Q: What surface of the target does this nanobody cover?

A: The target is a 4-oxalocrotonate tautomerase-like domain-containing protein from Pseudomonadota. The nanobody lies across two helical stretches and their adjoining loops, where charged side chains mix with alanines and leucines. All structures and outcomes here are computed rather than measured, with each effect judged from a predicted interface.

Q: The target sequence is: MPMITLNLSRPLDPDTRRAVVRAVTDLTAEVLGKKRELTALAVGHVEHWSVGAEPAGEALTAFHLEVRVTAGTNTKPEKANYIAAVWQALDELVGPLHPASYIVVTDLPADSWGYAGETQEVRHVRSRMVV

The starting nanobody is: EVQLVESGGGLVQPGGSLRLSCAASGFTSFKFAIIGWVRRAPGKGEELVARIFIYDGSTYYADSVKGRFTISADISKNTAYLQMNSLRVEDTAVYYCARGGPSDFRRGAGSIWGQGTLVTVSS

Structure prediction before any mutation:
Amino acid sequence: MPMITLNLSRPLDPDTRRAVVRAVTDLTAEVLGKKRELTALAVGHVEHWSVGAEPAGEALTAFHLEVRVTAGTNTKPEKANYIAAVWQALDELVGPLHPASYIVVTDLPADSWGYAGETQEVRHVRSRMVV
Amino acid sequence: EVQLVESGGGLVQPGGSLRLSCAASGFTSFKFAIIGWVRRAPGKGEELVARIFIYDGSTYYADSVKGRFTISADISKNTAYLQMNSLRVEDTAVYYCARGGPSDFRRGAGSIWGQGTLVTVSS
């Protein structure tokens, strides 16, 4: 159910990309309690990266990761633990990391996003219905 | 900080076996590390022999050792291994354990290297 976008300042070879995708997907399941089979991850390369209006991301890997989740489904400690764990994984897989890289956990109202053409709100209401 | 310490080198006859160990310390999270074994034979450059992505278990082997060497890791012990079977005289080298950097396993490119362990294959 979460949607994850990861952009990096350099391209990843296929083996590294596979390891990154697996690690981020696993951490999203383990730390945020999300279903692996519904965790979407898009990985991109952003050619032009700056920090403090200066070119960045060559000597140190810069990145931005955003995970979108339904509001109220994750606690503050879970978010903090996720931010730390993903940092550690990316540091080992694609590091050294630029310290001004960001991991963002975005809470979305359940009626404002969804997958397969339905809002998360509709799916929640359906899951509570007695058949 | 990050340190890698190799052990298990020595003198062995052709056709013999050796197991090298690479004890890791100071890693942020060893289970996500990319560890390689690089060797330098006398008068030759460095050759990446094997590499493992510890988290997903995928491996690479140089053609010169494929089928004879096996790289592995034990996350609970923070240790990587190189099992070397069917050793040949041309396998004689100093073997280094390395953590890959952005430019793969090249010195001075963000990689971290151990001090090496000597393997001598001789009658």
């Amino acid at each position: 159910m979460p949607m994850i976008t990861l952009n990096l300042s350099r391209p990843l070879d296929p083996d590294t990309r596979r390891a990154v995708v697996r690690a981020v997907t696993d951490l999203t399941a383990e730390v945020l309690g999300k279903k692996r089979e519904l965790t979407a991850l898009a990985v991109g390369h952003v050619e032009h990266w700056s920090v403090g209006a200066e070119p960045a991301g060559e000597a140190l890997t810069a990145f931005h990761l955003e995970v979108r989740v339904t509001a109220g489904t994750n606690t503050k400690p879970e978010k903090a633990n996720y931010i730390a764990a993903v940092w550690q994984a990316l540091d080992e897989l694609v590091g050294p990391l630029h310290p001004a890289s960001y991991i963002v956990v975005t809470d979305l109202p359940a009626d404002s996003w969804g997958y397969a053409g339905e809002t998360q709100e509709v799916r929640h209401v359906r899951s509570r219905m007695v058949v | 900080e990050v340190q890698l310490v190799e052990s298990g080198g020595g003198l062995v006859q052709p056709g013999g076996s050796l197991r090298l160990s690479c004890a890791a310390s100071g890693f942020t999270s060893f289970k996500f590390a990319i560890i390689g074994w690089v060797r330098r034979a006398p008068g030759k450059g460095e050759e990446l022999v094997a590499r493992i992505f510890i988290y997903d278990g995928s491996t690479y082997y140089a053609d010169s050792v494929k089928g004879r060497f096996t790289i592995s890791a034990d996350i609970s012990k923070n240790t990587a291994y190189l099992q070397m079977n069917s050793l040949r005289v041309e396998d004689t080298a100093v073997y280094y354990c390395a953590r890959g950097g952005p430019s793969d396993f090249r010195r001075g490119a963000g990689s971290i290297w151990g001090q090496g362990t000597l393997v001598t294959v001789s009658s």

Numbering each chain sequentially, without an antibody scheme, where do the binding loops sit?

A: CDR1 lies mainly against the target helix carrying Gln88, Glu92 and Leu93. CDR2 follows the helix from Asp15 to Asp26, and CDR3 reaches target Glu92 and Pro96. Each candidate is compared with the parent, meaning the best design so far.

Q: How does Asp56Leu alter the way the binder recognises the target?

A: Predicted recognition worsens sharply. In the parent, CDR2 residue Asp56 forms a salt bridge with target Arg18 and rests against Arg22. Leucine removes the charge and adds a forked hydrocarbon tip. The candidate cannot be placed reliably on the target, so the cause remains open.

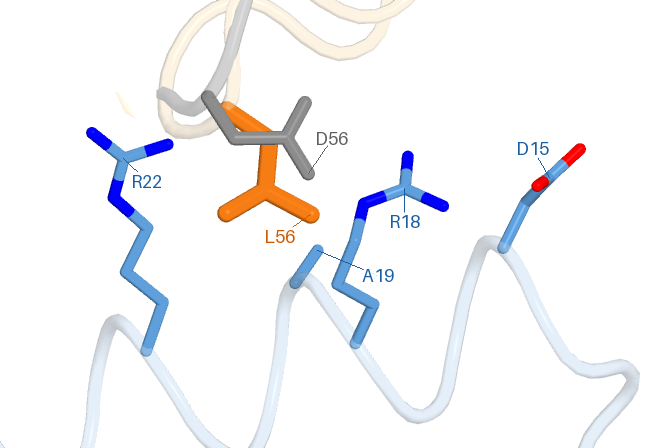
Asp56Leu laid onto the parent's pose, with the old side chain gray, the new one orange and target Asp15, Arg18, Ala19 and Arg22 blue. Throughout, dashed lines are the polar contacts of just the one model drawn; the text counts only contacts that most of the models share.

Q: Is the binder improved by Arg99Tyr?

A: It appears not; modelled binding is far worse. Arg99 in CDR3 pairs with target Glu92 and hydrogen-bonds to the backbone of Asp91. No dependable pose emerges with tyrosine, but a neutral ring is plausibly a poor substitute for a flexible, positive side chain beside these acids.

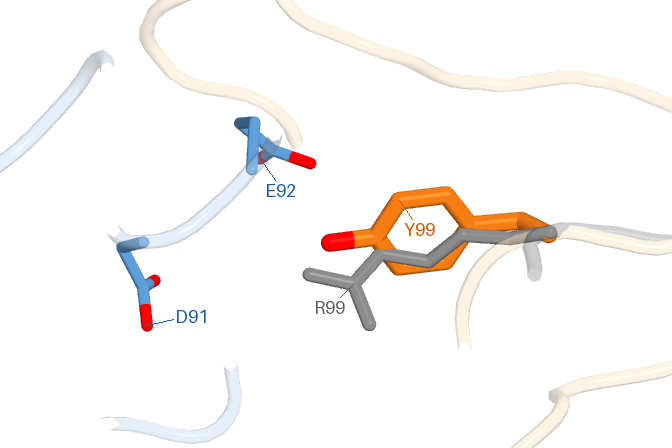
Arg99Tyr laid onto the parent's pose, beside target Asp91 and Glu92.

Q: Is Ser29Lys expected to increase affinity?

A: No, a large decrease is expected. Ser29 in CDR1 hydrogen-bonds through its backbone to target Glu92. Lysine might seem a natural partner for that acid, yet the binder's placement becomes uncertain. Perhaps the long side chain disturbs the loop shape that presents the backbone.

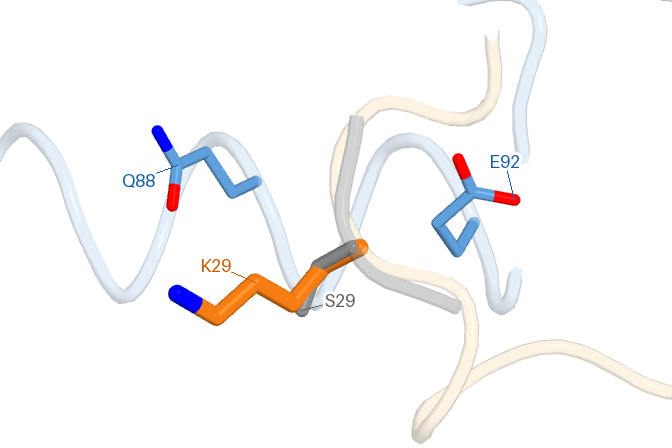
Ser29Lys with target Gln88 and Glu92.

Q: Does the Asp56Ile candidate bind more tightly or more loosely than the parent?

A: More tightly, by prediction, and it becomes the parent. The salt bridge to target Arg18 goes, but isoleucine packs against Asp15, Arg18, Ala19 and Arg22, while binder Ser58 gains a hydrogen bond to Asp15. Alanine and the arginine stems probably offer a nonpolar patch. Since leucine fares so badly, shape seems to matter too.

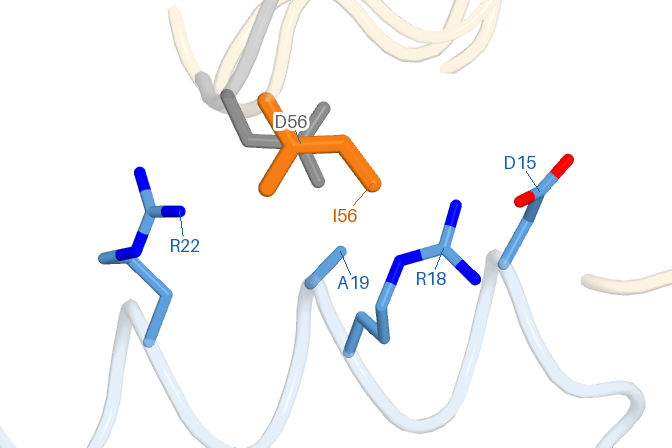
Asp56Ile with target Asp15, Arg18, Ala19 and Arg22.

Q: Is the Ile56Tyr candidate worse at binding than this parent?

A: Yes, it is predicted to be much worse. Isoleucine's fit against the target helix gives way to a complex too uncertain to interpret. A reasonable inference is that the space around target Ala19 cannot take a large aromatic ring.

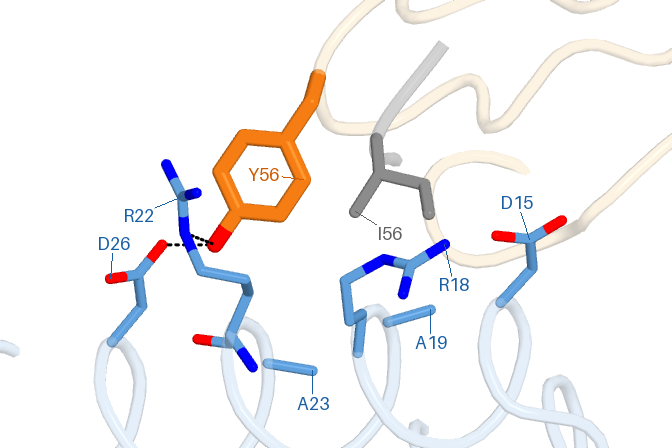
Ile56Tyr with target Asp15, Arg18, Ala19, Arg22, Ala23 and Asp26.

Q: Does Ser58Gly make binding tighter?

A: No, computed binding is looser. Glycine lacks the hydroxyl with which this CDR2 serine can bond to target Asp15, and it keeps no lasting contact. Binder Phe27 also loses its packing against target Glu92, suggesting that the effect spreads across the interface.

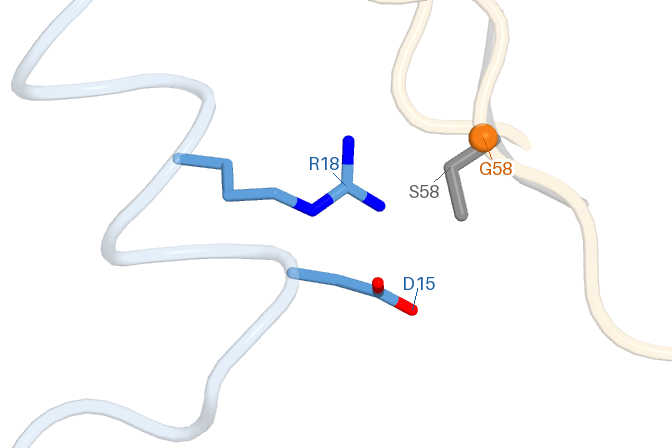
Ser58Gly with target Asp15 and Arg18.

Q: How does Ser103Asn affect recognition?

A: Predicted recognition is essentially unchanged. Neither serine nor asparagine at this CDR3 position touches the target consistently in the current design, which may be why exchanging one polar group for another matters little. Ser103 stays.

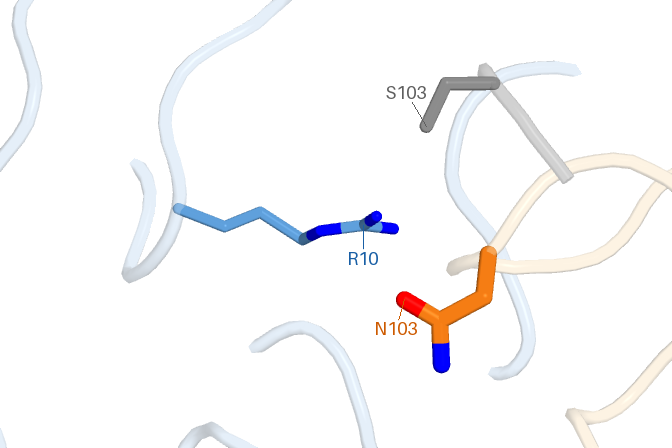
Ser103Asn near target Arg10, with the parent laid onto the candidate's pose.

Q: Does Tyr55Phe improve the binder?

A: Apparently not; predicted binding falls steeply. Tyr55 in CDR2 lies against target Arg22, Ala23 and Asp26 and hydrogen-bonds to Asp26. Phenylalanine keeps the ring and drops only the hydroxyl, yet yields no trustworthy pose. That points to the bond with Asp26 as an anchor.

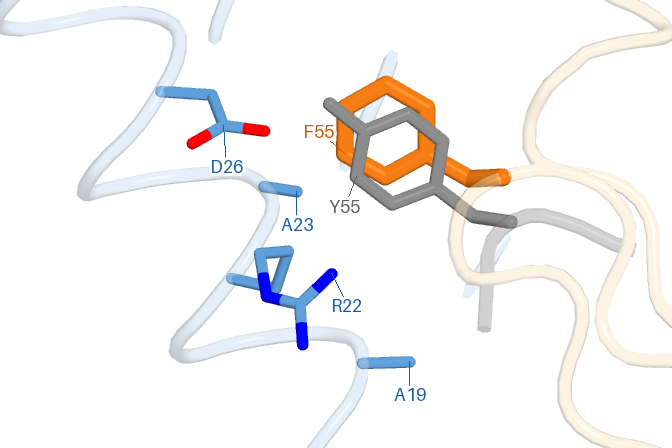
Tyr55Phe with target Ala19, Arg22, Ala23 and Asp26.

Q: Should Ser58Asn raise affinity?

A: No, a decrease is expected. Asparagine hydrogen-bonds to target Asp15 just as serine does, so the contacts do not explain the loss. Taken with glycine, the result suggests that the position prefers a side chain that is both polar and very small.

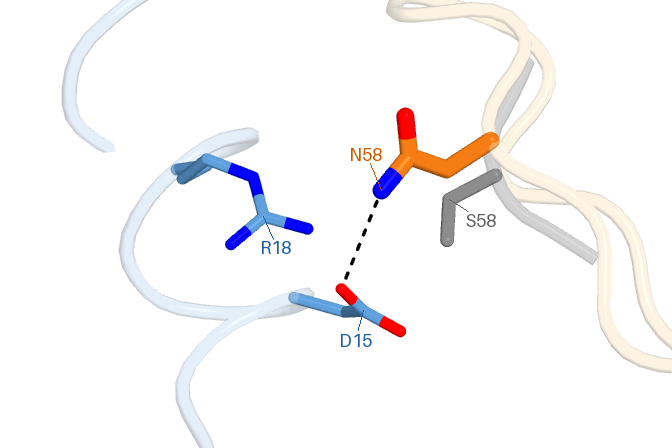
Ser58Asn with target Asp15 and Arg18.

Q: Is binding tighter or looser with Thr28His?

A: Neither; the candidate is modelled to bind about as well. In this parent, CDR1 residue Thr28 only grazes target Gln88 and Glu92, and histidine does likewise. There seems to be room for the ring but little for it to gain, and threonine is kept.

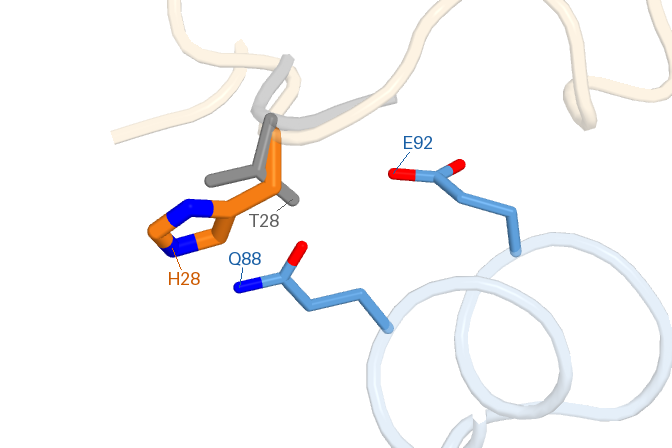
Thr28His with target Gln88 and Glu92.

Q: Is the Phe53Ile candidate a worse binder than the parent?

A: No, it is predicted to be better, and the mutation is carried forward. Phe53 in CDR2 touches target Asp15 and Thr16. Isoleucine touches only Asp15, but binder Ser58 now packs against that aspartate too. The smaller side chain may let the loop settle more comfortably on the helix.

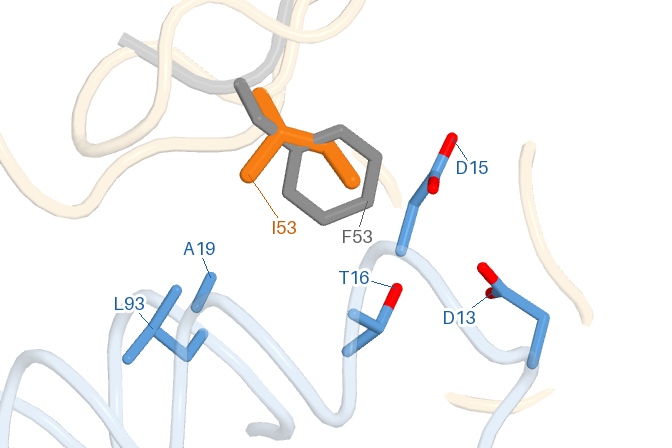
Phe53Ile with target Asp13, Asp15, Thr16, Ala19 and Leu93.

Q: Does the Arg99Leu candidate hold the target more tightly?

A: No, far less tightly in the prediction. Leucine cannot replace arginine's salt bridge to target Glu92, and the binder's position is left unresolved. With aromatic and aliphatic replacements both faring badly, the charge pair looks central to the interface.

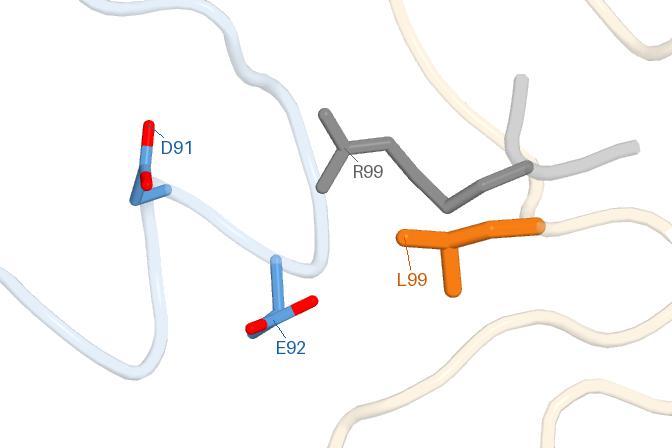
Arg99Leu with target Asp91 and Glu92.

Q: What does Phe27Trp do to recognition?

A: Modelled recognition stays about the same. Either ring at this CDR1 position leans on target Glu92. Binder Thr28 loses contact with target Gln88, and binder Pro102 with target Arg10, at no evident net cost. Preserving an aromatic face may be enough, and the parent keeps Phe27.

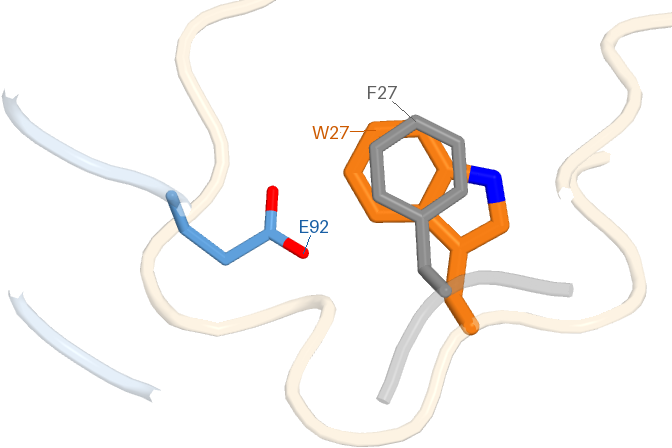
Phe27Trp with target Glu92.

Q: Is Arg51Lys an improvement?

A: It appears not; predicted binding hardly moves. Arg51 in CDR2 forms a salt bridge with target Asp15, whereas lysine keeps the charge but makes no persistent contact. This bridge seems dispensable, perhaps because binder Ile53 and Ser58 also engage Asp15. Arginine stays.

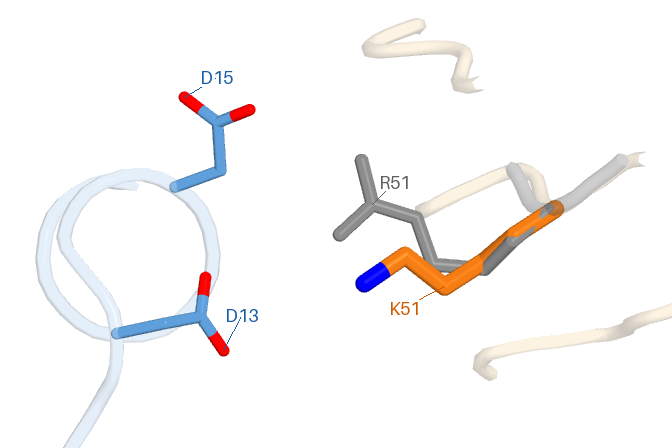
Arg51Lys with target Asp13 and Asp15.

Q: Is higher affinity expected from Pro102Gly?

A: Yes, an increase is expected, and this candidate becomes the parent. Pro102 in CDR3 rests against target Arg10, Gly95 and Pro96. Glycine trades that packing for a backbone-to-backbone hydrogen bond with Gly95. Binder Ser103 gains a hydrogen bond to target Thr16, although binder Phe32 loses contact with target Leu93. Unlike proline, glycine has a backbone NH and great flexibility, which probably lets the loop reach these partners.

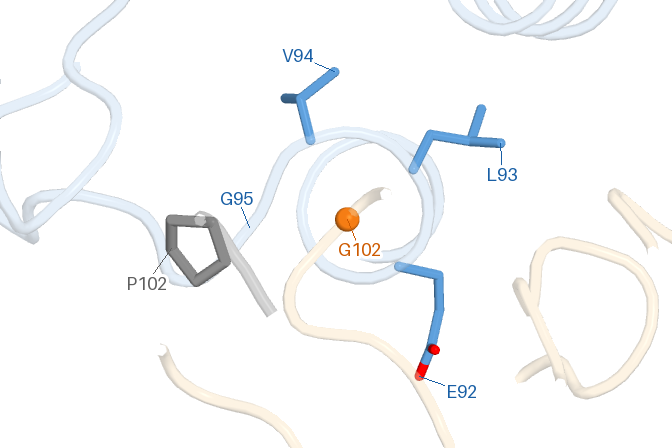
Pro102Gly near target Glu92, Leu93, Val94 and Gly95, with the parent laid onto the candidate's pose.

Q: Does Ala33His tighten or loosen binding?

A: It loosens predicted binding greatly. Ala33 in CDR1 just brushes target Glu92, while histidine packs against it and binder Phe27 loses its own contact there. At target Gln88, binder Thr28 switches from packing to a hydrogen bond, and binder Ser29 gains a contact. The added bulk seems to push CDR1 into a less favorable arrangement.

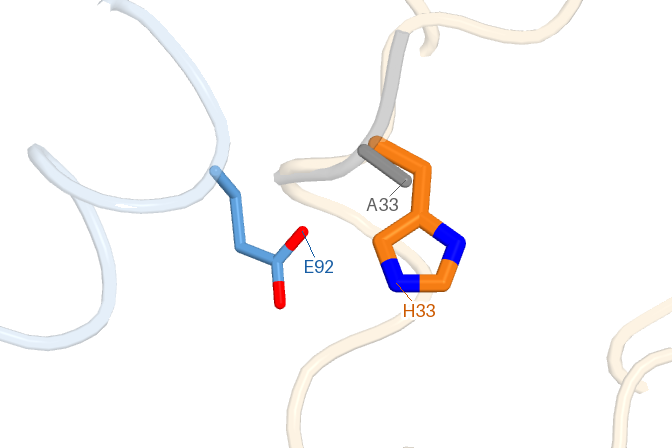
Ala33His with target Glu92.

Q: Is the Phe27Arg candidate worse at binding?

A: Yes, far worse as computed. Despite its complementary charge, arginine fails to keep phenylalanine's contact with target Glu92. Binder Thr28 leaves target Gln88, the CDR3 hydrogen bonds to target Gly95 and Thr16 disappear, and binder Arg106 comes close to the like-charged target Arg10. Since tryptophan is tolerated, an aromatic ring here probably steadies the wider interface.

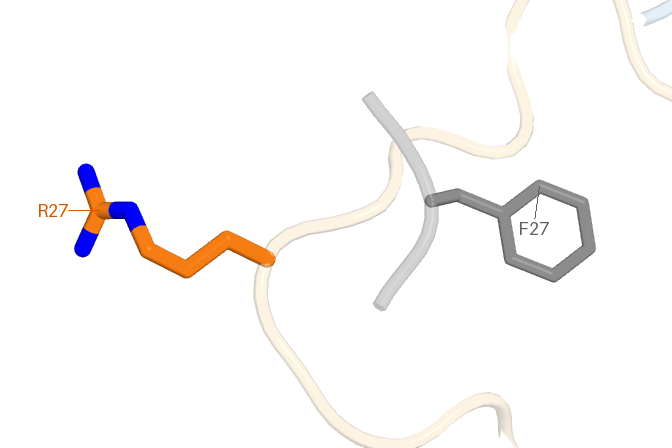
Phe27Arg with the parent laid onto the candidate's pose and no target residue near enough to draw.

Q: Does Ile56Thr give tighter binding than the parent?

A: No, predicted binding is about as tight, and Ile56 stays. Isoleucine touches target Arg18, Ala19 and Arg22 in this parent, and threonine keeps Ala19 and Arg22. Both branch at the beta carbon, unlike aspartate, leucine and tyrosine, so that compact shape may matter more than hydrophobicity alone.

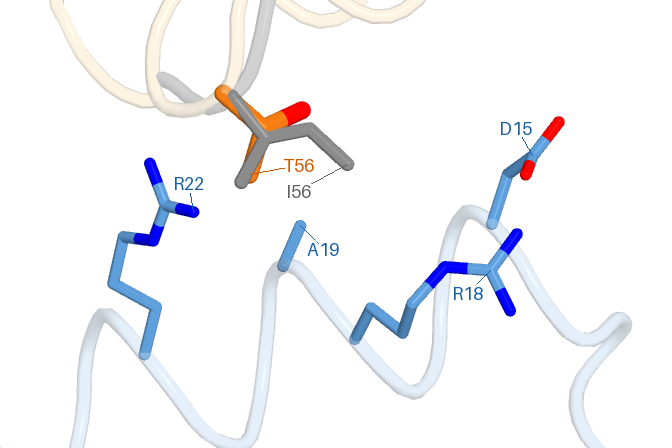
Ile56Thr with target Asp15, Arg18, Ala19 and Arg22.

Q: Which design ranks highest overall?

A: The one combining Asp56Ile, Phe53Ile and Pro102Gly. It is predicted to bind far better than the start, with a confidently modelled interface.

Its sequence is: EVQLVESGGGLVQPGGSLRLSCAASGFTSFKFAIIGWVRRAPGKGEELVARIIIYIGSTYYADSVKGRFTISADISKNTAYLQMNSLRVEDTAVYYCARGGGSDFRRGAGSIWGQGTLVTVSS

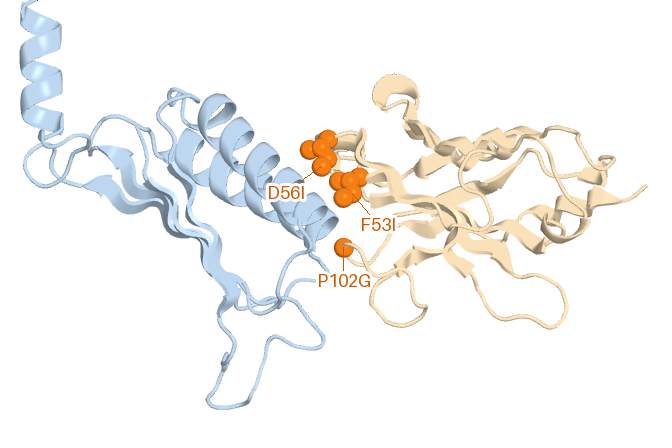
The whole final complex, with the target pale blue, the binder pale orange and the Phe53Ile, Asp56Ile and Pro102Gly sites as orange spheres.

Q: What does this target want from a binder?

A: Along the target helix from Asp15 to Asp26, the predictions favor a close-fitting CDR2. That means Tyr55 with its hydroxyl on target Asp26, a compact beta-branched residue at 56 over target Ala19 and Arg22, and Ile53 and Ser58 against target Asp15.

Around target Glu92, they favor a salt bridge from binder Arg99, an aromatic ring at 27 and small residues at 29 and 33. Binder Phe32 and Ile34 supply nonpolar packing nearby, though no candidate tests them. In CDR3, glycine is preferred to proline at 102, bonding to the backbone of target Gly95 while binder Ser103 reaches target Asp13 and Thr16.

The predictions argue against leucine or tyrosine at binder position 56, glycine or asparagine at 58, and losing either the Tyr55 hydroxyl or the Arg99 charge. They also disfavor crowding position 33, or placing a positive side chain at 27 or 29 simply because a target acid lies nearby.